# Redesigning an antibody against a Bacillus DUF3221 protein

The target is a DUF3221 domain-containing protein from Bacillus, possibly just one domain of it: MKDSYNQNKTTAPFSKKGILLCKEETSLLLINNKTPLKSDDSLNTHLLIDKYKDDLIIIDLTKVDSKELSQGQTIEIWFDELQESFPPKATVEKYKIIMDKNK

The starting antibody Fv, numbered sequentially along each chain: VH: QVQLQQSGTELMRPGASVKISCKAFGYTFTDYFMNWMKQRPGQGLDWIGYIIPEEDTATNNRKFKGKATLTVDRSSSTAYMELSSLTSEDSAVYYCARLGGDKDPRYYWGQGTLVTVSA VL: DIVLTQSPTYLAVSLGQRATISCRASESVSLFGKTDMHWYQQKPGQPPKLLIYRASNLQSGIPARFSGSGSRTDFTLTINPVETDDVATYYCQQLYKLPLTFGSGTKLEIK

All structures and binding effects here are a prediction model's estimates, and none has been measured.

## Step 1: heavy-chain E54T + light-chain L95I

The predicted consequence is weaker binding, so the starting design remains the incumbent. Heavy-chain E54, in CDR-H2, lies against target L37, K38 and S39, hydrogen-bonding to the backbone of the last two and to the S39 side chain. Threonine may be too short to do the same. Light-chain L95, in CDR-L3, bonds to target N44 through its backbone. The variant cannot be placed reliably, and either replacement could be responsible.

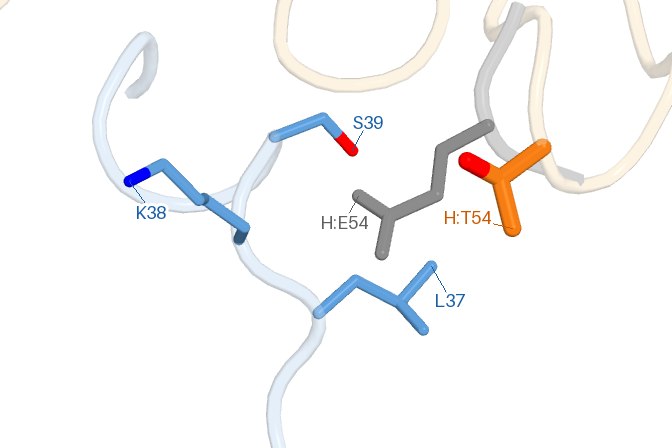
Heavy-chain E54T by target L37, K38 and S39, with the old side chain gray, the new one orange and target residues blue. Each close-up shows one of several predicted models, with close polar atoms joined by dashes; a bond that most other predictions lack is treated as absent in the text.

## Step 2: heavy-chain D31N + light-chain L31P

Against the target, this variant shows a computed loss in affinity. Heavy-chain D31, in CDR-H1, forms a salt bridge with target K38, which neutral asparagine cannot make. Light-chain L31, in CDR-L1, rests on target H46, and proline could reshape that loop. Both are plausible costs, but the new contacts are too uncertain to read.

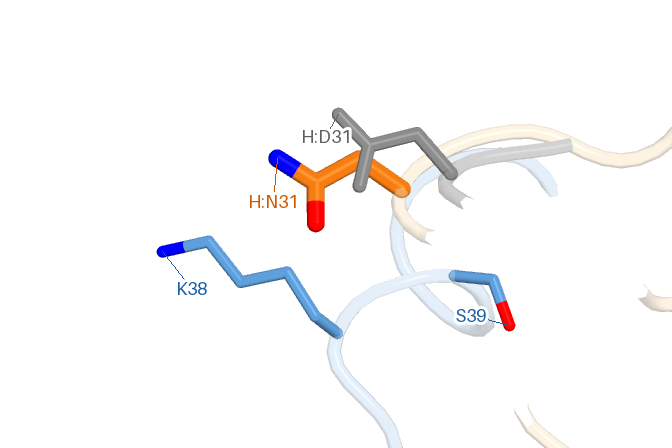
Heavy-chain D31N with target K38 and S39.

## Step 3: heavy-chain G101M + light-chain F32Q

If these replacements go ahead, the incumbent is expected to stay the better binder. Heavy-chain G101, in CDR-H3, only grazes target S42, and may leave little room for methionine. Light-chain F32 sits against target T26 and I58, where glutamine would offer less nonpolar surface. The model finds no convincing arrangement, and the two effects cannot be separated.

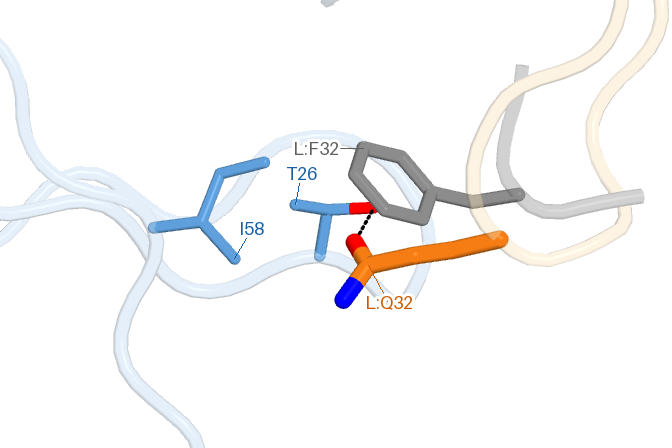
Light-chain F32Q with target T26 and I58.

## Step 4: heavy-chain E54Q

This replacement is predicted to weaken binding sharply. Glutamine keeps glutamate's length but trades a charged carboxylate for a neutral amide, and the complex no longer settles into a trustworthy pose. Target K38 and S39 lie at the start of a helix, where exposed backbone NH groups welcome a negative charge. A need for that charge would fit both this result and E54T.

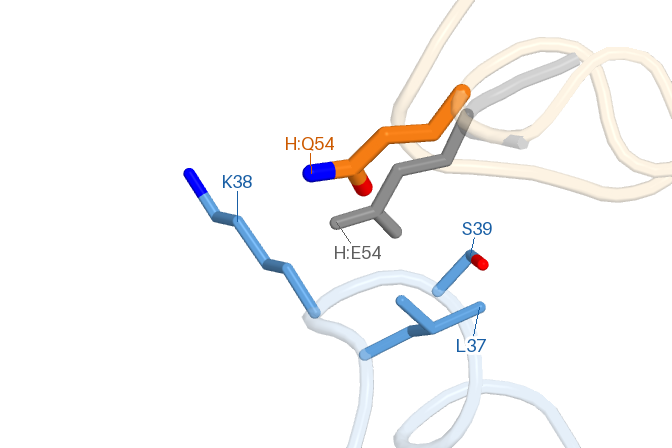
Heavy-chain E54Q, laid onto the earlier design's pose, with target L37, K38 and S39.

## Step 5: heavy-chain T30V + light-chain F32W

This pair brings a predicted gain in affinity and becomes the incumbent. Heavy-chain position 30 just brushes target S39, before and after. Light-chain W32 keeps the contact with target I58 and trades T26 for S85. Its broader ring may cover this patch better, though nothing isolates it from T30V. The gain comes even as heavy-chain E55 loses its salt bridge to target K51.

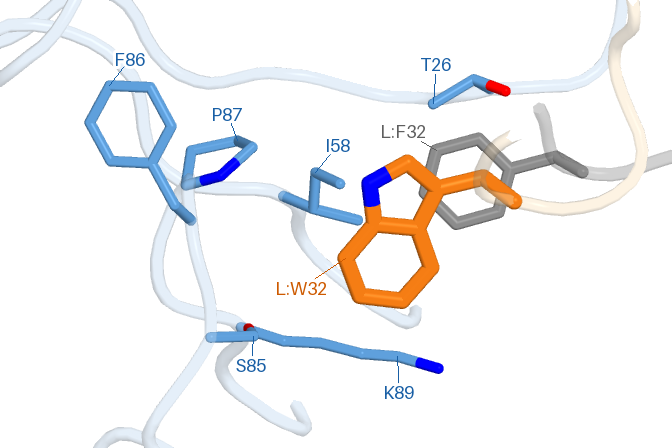
Light-chain F32W among target T26, I58, S85, F86, P87 and K89.

## Step 6: light-chain L31Y

With this replacement, the incumbent is expected to be by far the better binder. Light-chain L31 now both leans on target H46 and hydrogen-bonds to it through its own backbone. The tyrosine variant has no dependable placement. Considering proline as well, the site may need a moderately sized side chain on an undisturbed backbone.

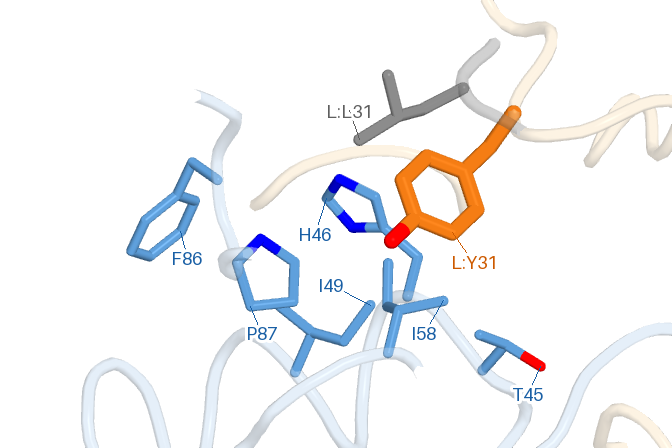
Light-chain L31Y among target T45, H46, I49, I58, F86 and P87.

## Step 7: light-chain D36V

The modelled consequence is much weaker binding. In the incumbent, light-chain D36 of CDR-L1 touches target N44 and hydrogen-bonds to both N44 and H46. Valine's side chain cannot form hydrogen bonds, so it probably leaves those polar groups unsatisfied, although the variant's pose is too doubtful to confirm it.

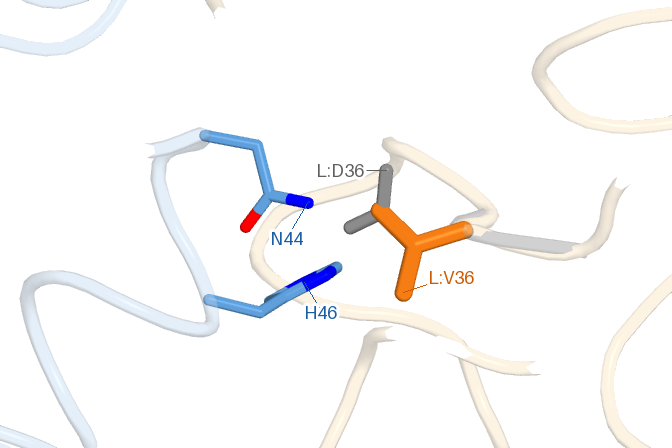
Light-chain D36V, laid onto the earlier design's pose, with target N44 and H46.

## Step 8: heavy-chain Y32P + light-chain D36T

The variant shows a large computed loss in affinity, again without a reliable pose. Proline removes the heavy-chain ring that rests on target S42 and may distort CDR-H1. At light-chain position 36, threonine offers a hydroxyl but, like valine, is branched and uncharged. It may be a poor partner for target N44 and H46, but the proline clouds that inference.

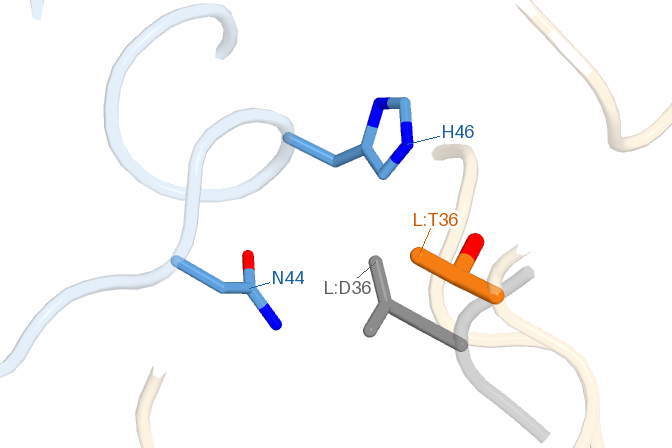
Light-chain D36T with target N44 and H46.

## Step 9: heavy-chain E55H

If histidine goes in, the incumbent is predicted to remain far ahead. Both old and new side chains touch target L37 from CDR-H2, so the contacts do not explain the drop. Losing a negative charge near target K51 might matter, but the incumbent already lacks that salt bridge.

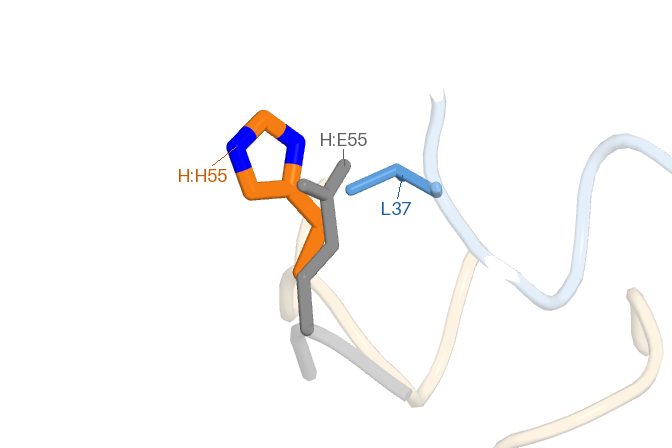
Heavy-chain E55H with target L37.

## Step 10: light-chain L95A + Y96H

Together these are predicted to weaken binding. Light-chain A95 keeps the backbone hydrogen bond to target N44, and H96 still meets target H46. The heavy chain shifts instead: E55 regains target K51, E54 loses its packing against K38, and D102 leaves K23 for N44 and T45. These mixed changes point to no clear cause.

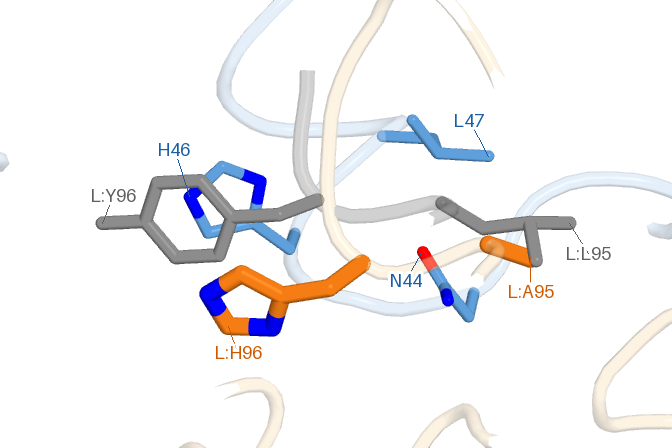
Light-chain L95A + Y96H with target N44, H46 and L47.

## Step 11: heavy-chain F33I + light-chain Y96F

The pair gives a large predicted loss in affinity. Heavy-chain F33, in CDR-H1, spans target S39 and L43, whereas isoleucine reaches only L43. Light-chain F96 stays on target H46. Elsewhere, heavy-chain E54 loses its packing against S39 and light-chain D36 its bond to H46, despite some contacts gained. The missing ring is a plausible cause, though two residues have changed.

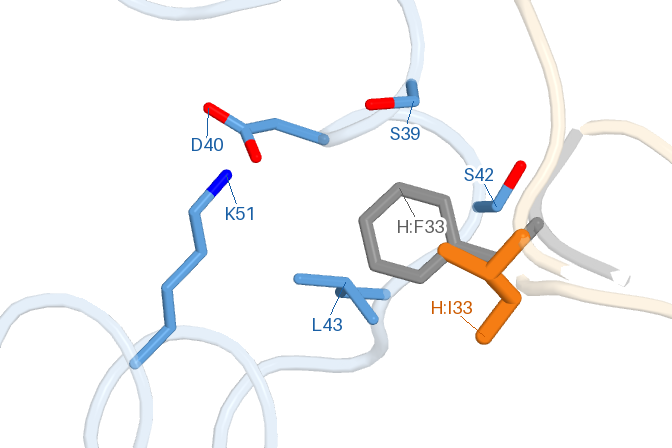
Heavy-chain F33I among target S39, D40, S42, L43 and K51.

## Step 12: heavy-chain F33Y

With this replacement, the incumbent is expected to be outperformed, and the variant takes its place. Tyrosine keeps the contacts with target S39 and L43 and adds hydrogen bonds to D40 and K51. The likely advantage is a hydroxyl that reaches polar partners while the ring stays seated. Heavy-chain D102 also exchanges its salt bridge to target K23 for contact with N44 and hydrogen bonds to T45.

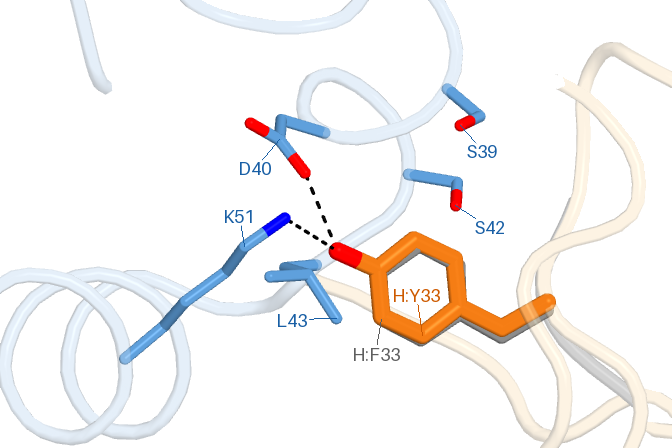
Heavy-chain F33Y among target S39, D40, S42, L43 and K51.

## Step 13: light-chain Y96F

Predicted binding is essentially preserved, and the incumbent stays. Either ring rests on target H46, so this hydroxyl appears dispensable. That makes heavy-chain F33I the likelier source of the loss in step 11.

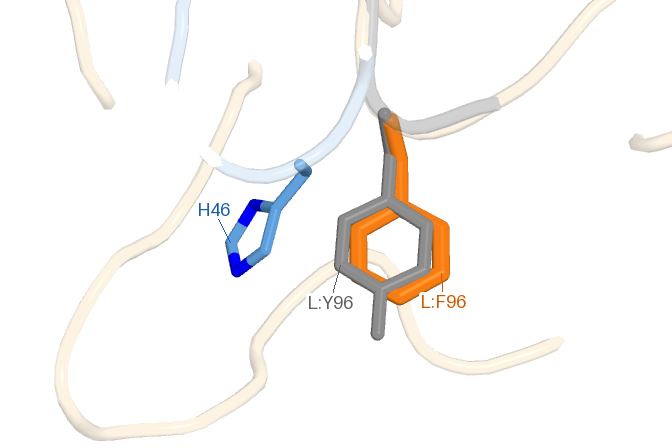
Light-chain Y96F with target H46.

## Step 14: heavy-chain D102N + light-chain Y96F

Computed affinity is about unchanged, so neither replacement is kept. Heavy-chain N102, in CDR-H3, retains aspartate's contacts with target N44 and T45 and adds hydrogen bonds to the L43 backbone. Light-chain F96 still meets target H46. Position 102 seems not to need its charge, and the extra bonds bring no evident benefit.

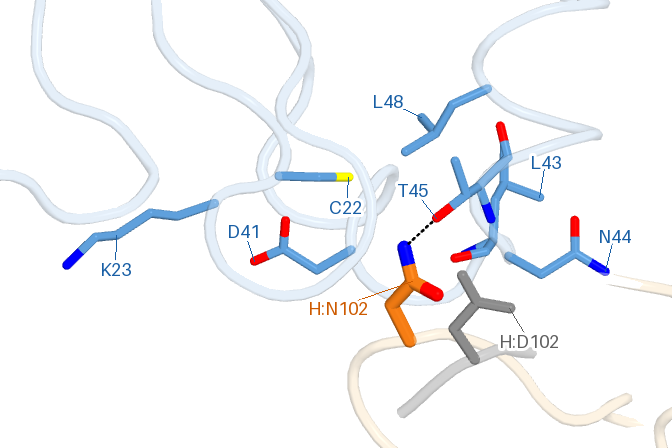
Heavy-chain D102N among target C22, K23, D41, L43, N44, T45 and L48.

## Step 15: heavy-chain Y33I + light-chain Y96N

If this pair goes ahead, the incumbent is expected to bind far better than the variant. Heavy-chain I33 touches target S42 and L43 but gives up S39 and the hydrogen bonds to D40 and K51. Light-chain N96 keeps contact with target H46 and adds a hydrogen bond. Both positions lose a ring, so the blame is uncertain, but isoleucine at 33 again accompanies a steep drop.

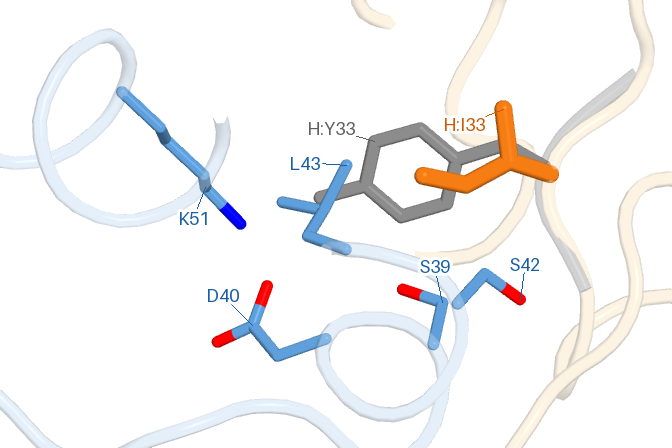
Heavy-chain Y33I among target S39, D40, S42, L43 and K51.

## The final design

The best design is the one from step 12, carrying heavy-chain T30V + F33Y and light-chain F32W. It is predicted to bind far better than the start, with moderate confidence in the interface.

Its sequence: VH: QVQLQQSGTELMRPGASVKISCKAFGYTFVDYYMNWMKQRPGQGLDWIGYIIPEEDTATNNRKFKGKATLTVDRSSSTAYMELSSLTSEDSAVYYCARLGGDKDPRYYWGQGTLVTVSA VL: DIVLTQSPTYLAVSLGQRATISCRASESVSLWGKTDMHWYQQKPGQPPKLLIYRASNLQSGIPARFSGSGSRTDFTLTINPVETDDVATYYCQQLYKLPLTFGSGTKLEIK

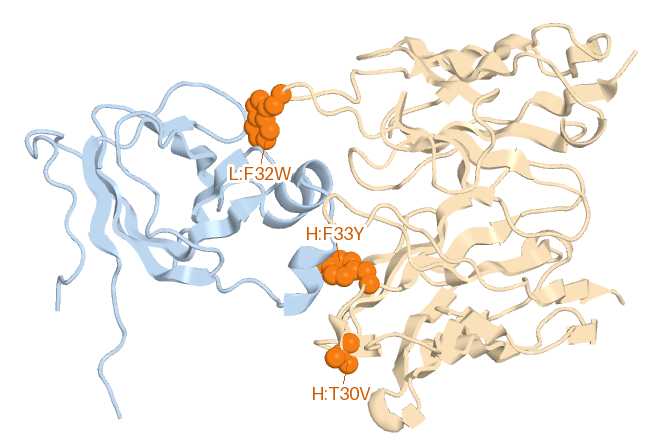
The final complex, with the target pale blue, the binder pale orange and side chains that differ from the start as orange spheres.

## What this target wants

The predictions favor a binder that grips the largely helical stretch from target L37 to K51. On the heavy chain, the best-supported choices are glutamate at 54, bonded to target K38 and S39, and tyrosine at 33, covering S39 and L43 while reaching D40 and K51. They also favor keeping heavy-chain E55, for unclear reasons, and more tentatively D31 opposite target K38. Heavy-chain 102 tolerates aspartate or asparagine.

On the light chain, they favor leucine at 31 and aspartate at 36 around target H46, although D36's hydrogen bonds are absent from the final model. Tyrosine and phenylalanine serve about equally at 96. A large aromatic appears to suit 32, where tryptophan finally meets target I49, I58 and P87, though it was only introduced alongside heavy-chain T30V.

The predictions argue against neutralizing heavy-chain E54 or E55, putting a branched, uncharged residue at light-chain 36, or placing tyrosine at light-chain 31. Isoleucine at heavy-chain 33 and prolines in CDR-H1 or CDR-L1 also look unfavorable, though they were tested only in pairs.